Nanobody mutations against a DUF5659 domain

The target was a DUF5659 domain-containing protein from Geobacteraceae, possibly just one domain of it. Its binding site comprised a helical face, the N-terminal strand and nearby loops.

Target sequence: MRTEDIDLAAAIVASTGHQPTLSKTPSRHLQTFTFPDDAPIMAAAARFASGELVISAKHLLSCRSMLYRQMRGAR

Starting nanobody: QVQLQESGGGLVQAGGSLRLSCATSTHVSSFYFIAWFRQAPGKEREFVAVLTASTGSTDYANSVKNRFTISRDNAKNTVYLQMNSLKPEDTAVYYCAAVLESSFGKNAPKYLNWGQGTQVTVSS

Computed backbone of the complex, before any changes:
């Protein structure tokens, strides 16, 4: 499952513990977050998109900040 | 742009079974996932089940695990929710929702496409 949405990617990381792989989308200047096509990943995405994902706000924001730093390419 | 239409709701006695259908305007493989949600009067909407379109893998809310089965018929562009051993607490409006795979460059997983809902009433 691929997304350019860091908020969704952070929600999946925070709720499932799955880390995405990052790749660059040549035509959009944005990184793509890639997760396995697994039902738990899709359930997390469904709960987030429906507004019923319950998670610590601090934990969610920490995961988002970590992904943002990874996007900037600390190499 | 995608249309989802639920059907198959109705009144059923506790312990009974019902099969809901979610007819889609496009092939099921066009989605990342199709999911069922439900909302009872005065309660928050809750996740019920999800089907991963590419793999066919499924996951369920704990409250329906082992009683409900999500499945698909690709030839009919339809996703099903088989509901067995129904309880009065399963009474709700049931919604199907989905995300098109082609929309991922547009933050699509953040925005669900919703059906109109179908009422399920389980009497004791």
């Amino acid at each position: 499952m691929r997304t350019e949405d860091i908020d969704l990617a952070a929600a999946i990381v925070a709720s499932t513990g799955h880390q995405p792989t990052l790749s660059k989308t040549p035509s959009r200047h944005l990184q793509t977050f890639t997760f396995p096509d697994d039902a738990p990943i899709m359930a997390a995405a469904a709960r987030f998109a429906s507004g019923e994902l319950v998670i610590s706000a601090k934990h969610l924001l920490s995961c988002r900040s970590m992904l943002y730093r990874q996007m900037r390419g600390a190499r | 742009q995608v249309q989802l239409q639920e059907s198959g709701g109705g009144l059923v006695q506790a312990g009974g079974s019902l099969r809901l259908s979610c007819a889609t305007s496009t092939h099921v493989s066009s989605f990342y996932f199709i999911a069922w949600f439900r909302q009872a009067p005065g309660k928050e909407r809750e996740f019920v089940a999800v089907l991963t379109a590419s793999t066919g893998s499924t996951d369920y809310a704990n409250s329906v695990k082992n009683r409900f089965t999500i499945s698909r018929d690709n030839a009919k562009n339809t996703v099903y929710l088989q509901m067995n051993s129904l309880k009065p607490e399963d009474t709700a409006v049931y919604y199907c929702a989905a995300v098109l795979e082609s929309s991922f460059g547009k933050n699509a997983p953040k925005y669900l496409n919703w059906g109109q809902g179908t009422q399920v009433t389980v009497s004791s």

All structures, and all gains or losses in binding, were computed rather than measured. Numbering ran sequentially along each chain, without an antibody scheme. Every mutation was in the nanobody, and the starting design served as the first lead.

1. We began with p.Val50Pro in CDR2 and p.Gly105Val in CDR3. Val50 had rested on target Met42 and Ala43, and the Gly105 backbone had hydrogen-bonded to target Arg28. Predicted affinity fell sharply. No reliable pose emerged; proline may have disturbed the strand, or valine restricted the loop.

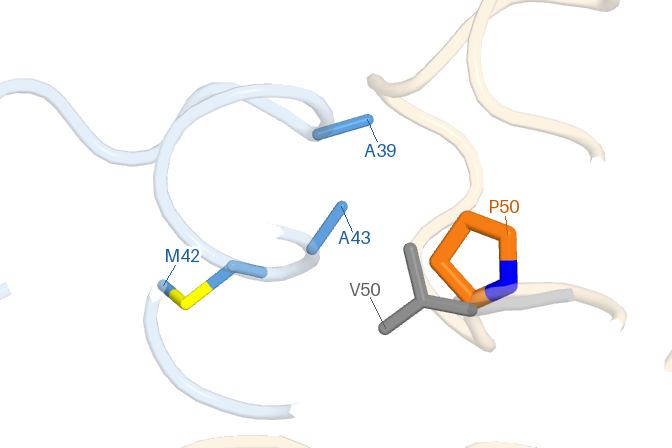
The p.Val50Pro site with target Ala39, Met42 and Ala43, showing the old side chain in gray, the new in orange and the target in blue. Only one of the repeated predictions is pictured each time, with dashes for its possible hydrogen bonds; the description keeps to bonds found in a majority of the models.

2. Next came p.Ala35Tyr in CDR1 and p.Ser54Asp in CDR2. Ala35 had grazed target Ala46, while Ser54 had hydrogen-bonded to target Asp37. The candidate was predicted to bind far more weakly. Its placement was uncertain, but tyrosine probably crowded the helix, and aspartate could have repelled Asp37.

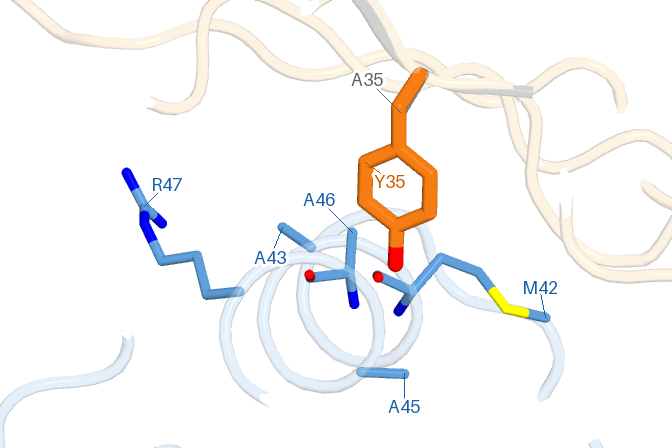
The p.Ala35Tyr site with target Met42, Ala43 and Ala46.

3. This candidate combined p.Tyr32His in CDR1, p.Ser54Glu, and CDR3's p.Lys110Arg and p.Tyr111Glu. On the target, Tyr32 had touched Met1, Ser54 had bonded to Asp37, and Lys110 had brushed Asp5 and Ala49; Tyr111 had no steady partner. Predicted affinity decreased. His32 reached target Met42 as well, and Arg110 formed salt bridges with target Asp5 and Asp7. However, Glu54 sat near the like-charged Asp37, which may have outweighed those gains.

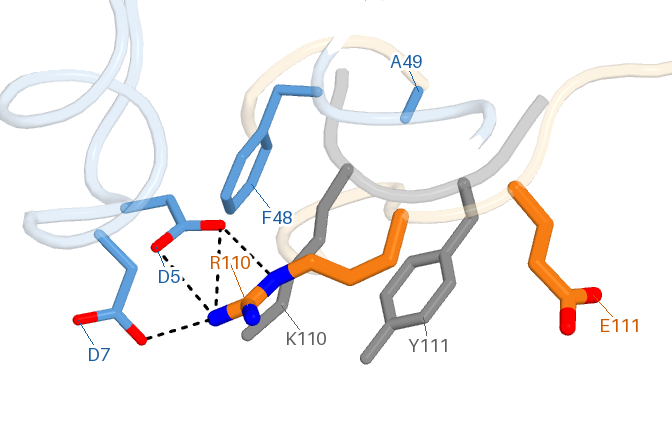
The p.Lys110Arg and p.Tyr111Glu sites with target Asp5, Asp7, Phe48 and Ala49.

4. Here the mutations were p.Phe33Tyr in CDR1, p.Phe104Tyr in CDR3 and p.Lys110Asp. Phe33 had covered target Met42, Ala45 and Ala46, Phe104 had leaned on target Arg2, and Lys110 had skimmed target Asp5 and Ala49. A large fall in predicted affinity followed. Without a trustworthy pose, plausible causes included a hydroxyl buried against the nonpolar helix and a new acid near Asp5.

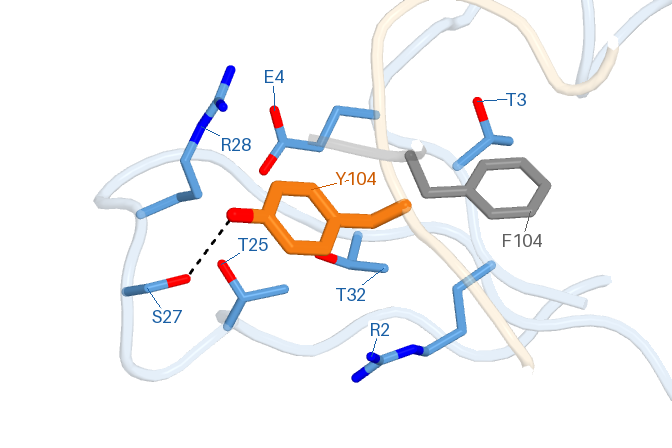
The p.Phe104Tyr site with target Arg2, Thr3, Glu4 and Arg28.

5. We then had p.Thr58Ala in CDR2 and p.Lys106Gly in CDR3. Thr58 had grazed target Ala39, and Lys106 had no lasting contact. Predicted affinity rose, making this the current lead. Both new residues made only slight contact, but Phe104 left target Arg2 for Leu8 and a backbone hydrogen bond to Thr3. Binder Asp59 gained target Ala43, while binder Thr55 and Ser57 lost hydrogen bonds. Glycine may have let CDR3 settle differently.

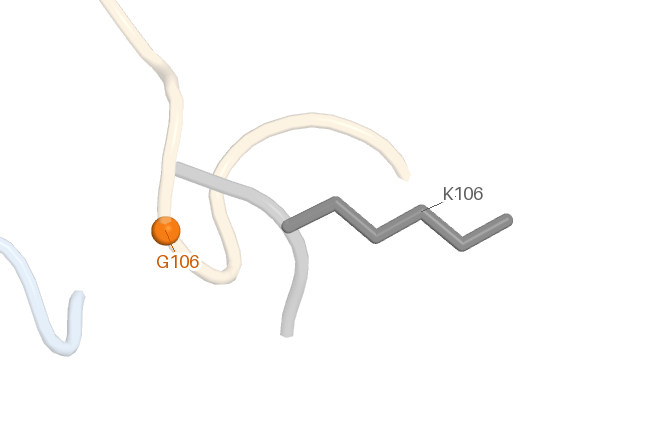
The p.Lys106Gly site, with no target residue close enough to draw.

6. This candidate paired p.Val50Pro with p.Ser54Asp, replacing the residues against target Met42 and Ala43 and against target Asp37, respectively. It was predicted to bind much more weakly. No dependable pose was found, consistent with a distorted strand, charge repulsion or both.

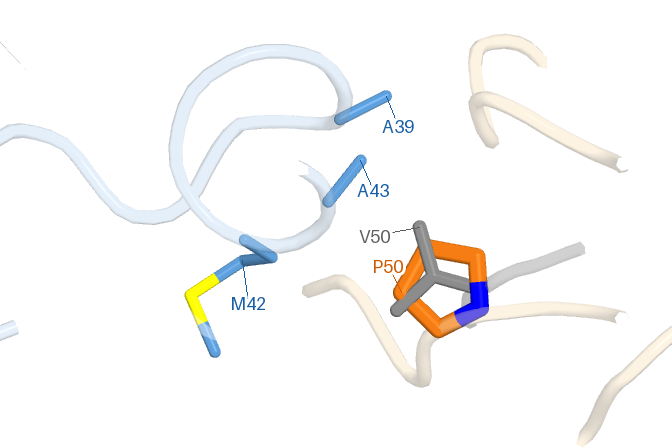
The p.Val50Pro site with target Ala39, Met42 and Ala43.

7. Next were p.Ser54Arg and p.Asp59Ala in CDR2, with p.Ala108Ser in CDR3. On the target, Ser54 had bonded to Asp37, Asp59 had lain against Ala39 and Ala43, and Ala108 had brushed Asp5, Leu8 and Ala49. Predicted affinity decreased steeply. Arg54 found no steady partner despite its opposite charge, Ala59 traded Ala43 for Met42, and Ser108 stayed marginal. Position 54 seemed to suit a short, neutral hydrogen-bond donor.

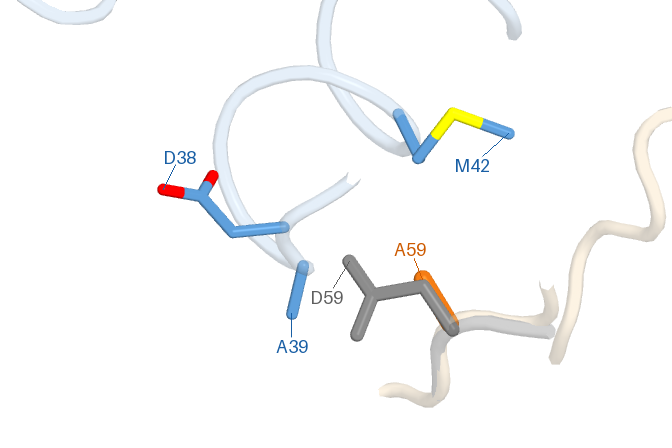
The p.Asp59Ala site with target Asp38, Ala39 and Met42.

8. With p.Tyr32Leu came p.Asp59Glu. Tyr32 had contacted target Met1, Met42 and the Arg2 backbone, and Asp59 target Ala39 and Ala43. Predicted affinity was essentially unchanged, and the current lead stayed. Leu32 kept both methionines without the Arg2 hydrogen bond, Glu59 added target Pro40, and binder Phe104 lost contacts. Preserving hydrophobicity at 32 and charge at 59 perhaps sufficed.

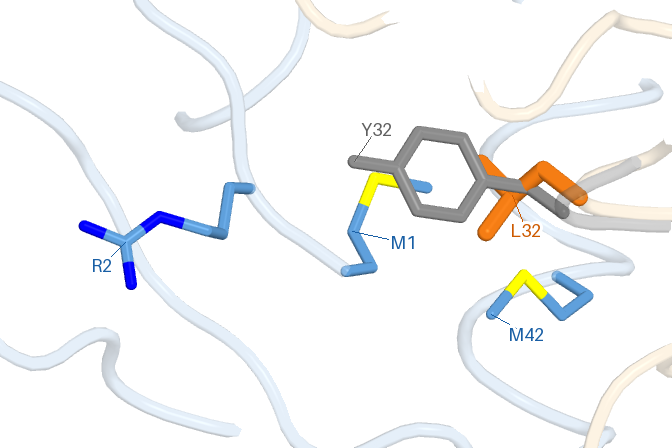
The p.Tyr32Leu site with target Met1, Arg2 and Met42.

9. This candidate carried p.Ala58Thr and CDR3's p.Ser102Asp and p.Phe104Asp. Ala58 had grazed target Ala39, Ser102 had no stable partner, and Phe104 had touched target Met1, Thr3, Leu8 and Ala45. Predicted affinity held about level, so nothing was adopted. Neither aspartate engaged the target, but binder Thr55 and Ser57 regained hydrogen bonds to the target backbone at Asp37 and Ala39. These may have offset the lost ring.

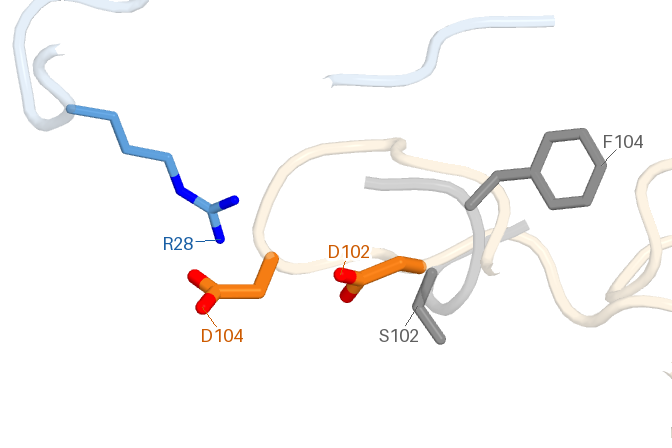
The p.Phe104Asp and p.Ser102Asp sites with target Arg28.

10. We moved to p.Phe33Leu and CDR2's p.Thr52Leu. Phe33 had spanned target Met42, Ala45 and Ala46, and Thr52 had met target Asp37 and Met42. Predicted affinity dropped substantially. Leu52 added target Asp38, and new hydrogen bonds appeared elsewhere, but Leu33 retained only Met42. Uncovering the helix's alanines was a likely cost, although Leu52 could also have been too bulky.

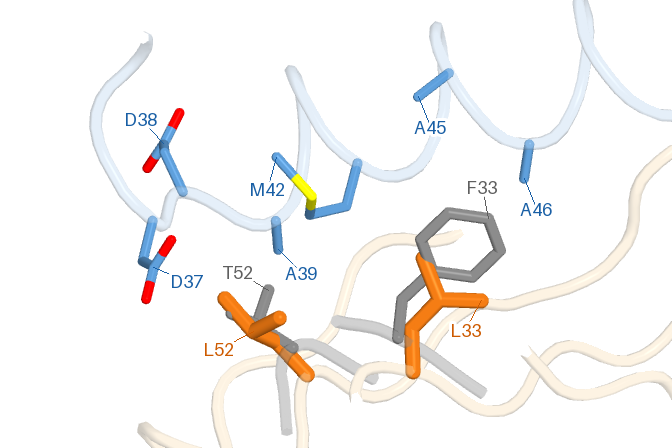
The p.Thr52Leu and p.Phe33Leu sites with target Asp37, Asp38, Met42, Ala45 and Ala46.

11. Next came p.Tyr32Trp, p.Thr52Val and CDR2's p.Ser57Ala. On the target, Tyr32 had engaged Met1, Arg2 and Met42, Thr52 had touched Asp37 and Met42, and Ser57 had skimmed Asp37 through Ala39. The candidate was predicted to bind more tightly and became the current lead. Trp32 packed against the same partners without the Arg2 hydrogen bond, Val52 added Ala39, and Ala57 remained peripheral. A broader ring and a nonpolar replacement of threonine's shape may together have improved the packing around Met42.

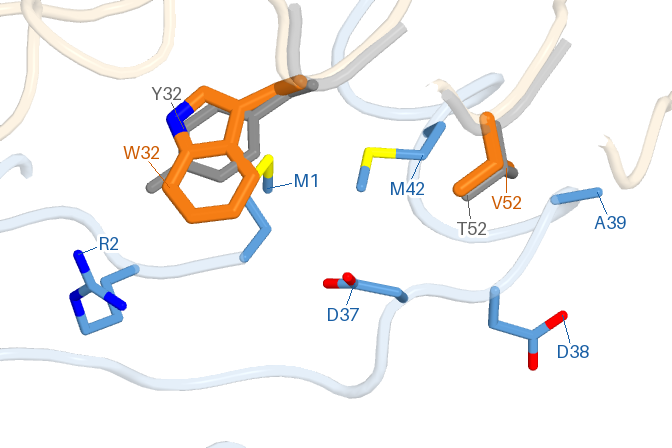
The p.Tyr32Trp and p.Thr52Val sites with target Met1, Arg2, Asp37, Ala39 and Met42.

12. Here p.Phe33Tyr accompanied p.Val52Lys. Phe33 had covered target Met42, Ala45 and Ala46, and Val52 target Asp37, Ala39 and Met42. Predicted affinity fell a long way. The complex could not be modelled confidently; a hydroxyl and a long, charged side chain probably suited this snug, largely nonpolar patch poorly.

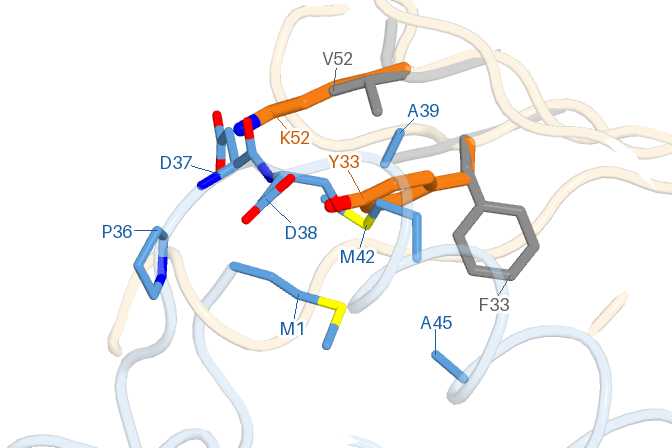
The p.Val52Lys and p.Phe33Tyr sites with target Asp37, Ala39, Met42 and Ala45.

13. The mutations p.Glu101Lys and p.Ser102Asp altered CDR3 residues that had no steady target contact. Predicted affinity increased, and both were carried forward. Neither new residue engaged the target, and binder Phe104 lost target Arg2, so the contacts did not explain the gain.

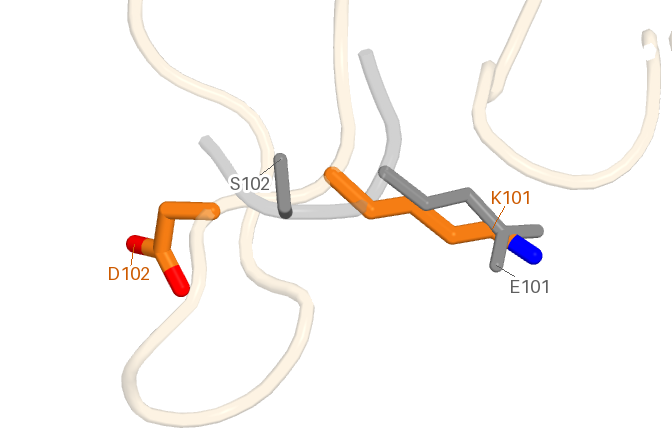
The p.Glu101Lys and p.Ser102Asp sites, with no target residue close enough to draw.

14. This candidate joined p.Val28Ile in CDR1 and p.Ala53Gly in CDR2 with p.Asn107Leu and p.Tyr111Ser in CDR3. Asn107 had rested on target Glu4 and Tyr111 had brushed target Ala49; the others lacked stable partners. Predicted affinity rose, giving a new current lead. Of the new residues, only Leu107 engaged the target, packing against Met1 and Leu8 while its backbone hydrogen-bonded to Arg2 and Thr3. Binder Gly105 also bonded to the target's Glu4 backbone. Leucine plausibly anchored CDR3 along the N-terminal strand, although its effect was not isolated.

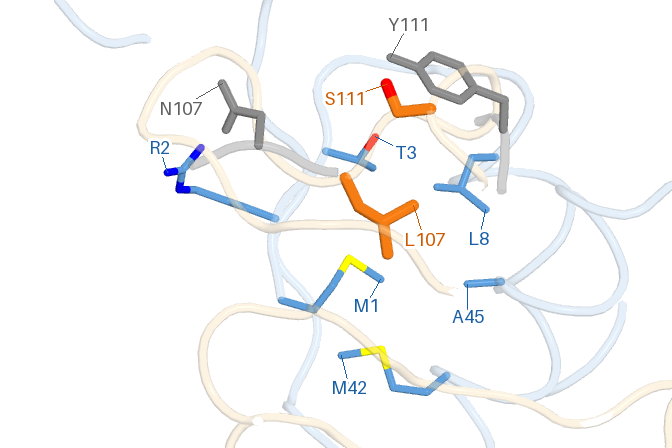
The p.Asn107Leu and p.Tyr111Ser sites with target Met1, Arg2, Thr3 and Leu8.

15. Then came p.Asp59Phe with CDR3's p.Gly105Leu, p.Pro109Gln and p.Leu112Val. On the target, Asp59 had touched Ala39 and Ala43; Gly105, the Glu4 backbone; Pro109, Asp5, Leu8, Phe48 and Ala49; and Leu112, Ala49 and Ser50. Predicted affinity decreased greatly. Phe59 added target Pro40, but Gln109 disengaged, Val112 lost Ser50, and the backbone hydrogen bonds from Leu105 and Leu107 were absent. CDR3 had apparently loosened along its length.

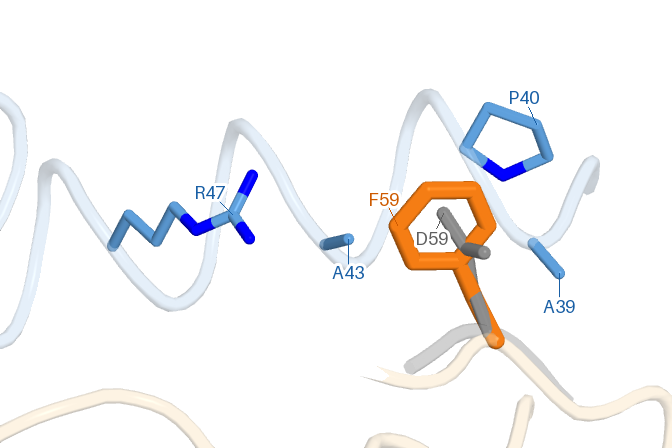
The p.Asp59Phe site with target Ala39, Pro40, Ala43 and Arg47.

16. This candidate combined p.Gly105Tyr and p.Leu107Gly. Gly105 had bonded to the target's Glu4 backbone, and Leu107 had held target Met1, Arg2, Thr3 and Leu8. It was predicted to bind more weakly. Tyr105 lay against target Arg28, while Gly107 only grazed target Asp5. Losing both the hydrophobic anchor and the backbone pairing was the likely reason.

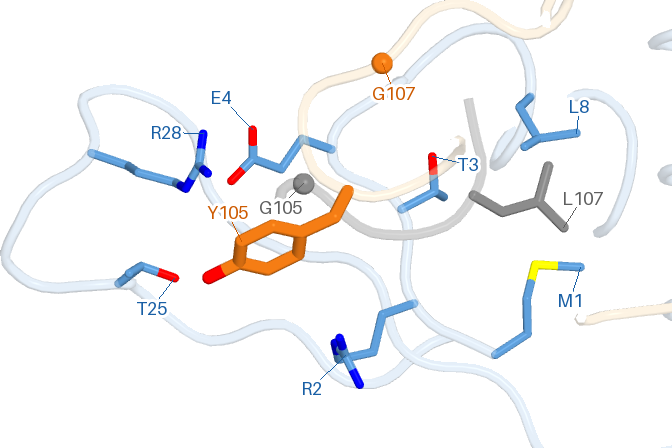
The p.Gly105Tyr and p.Leu107Gly sites with target Met1, Arg2, Thr3, Glu4, Leu8 and Arg28.

The best design was candidate 14, which also inherited the mutations of candidates 5, 11 and 13. Its interface was confidently modelled, and its predicted affinity was far above that of the start.

Final nanobody: QVQLQESGGGLVQAGGSLRLSCATSTHISSFWFIAWFRQAPGKEREFVAVLVGSTGAADYANSVKNRFTISRDNAKNTVYLQMNSLKPEDTAVYYCAAVLKDSFGGLAPKSLNWGQGTQVTVSS

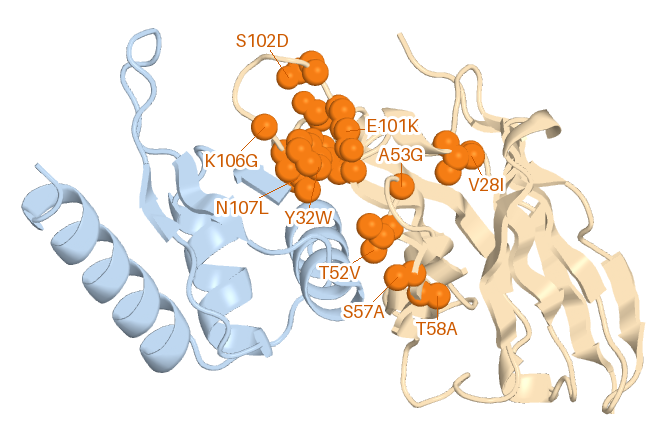
The final complex, with the target pale blue, the binder pale orange and side chains differing from the start as orange spheres.

What did this target want? The predictions favored nonpolar cover for its alanine-rich helix around Met42, supplied by the binder's Phe33, Val50 and compact Val52. The binder's framework residues Phe37, Phe47 and Trp114, never varied, extended that cover, and its Arg45 formed a salt bridge with target Glu52. At the edges, the predictions favored a large hydrophobe at binder position 32, serine at 54 facing target Asp37, and an acid at 59. In CDR3, they favored Gly105 and Leu107 pairing with the target's N-terminal backbone, and Pro109 and Leu112 packing near target Ala49; Phe104 appeared replaceable.

Because mutations always came in groups, the cautions were inferences too. The predictions argued against tyrosine or leucine at binder position 33, bulk at 35 or 105, proline at 50, long side chains at 52, and either charge at 54.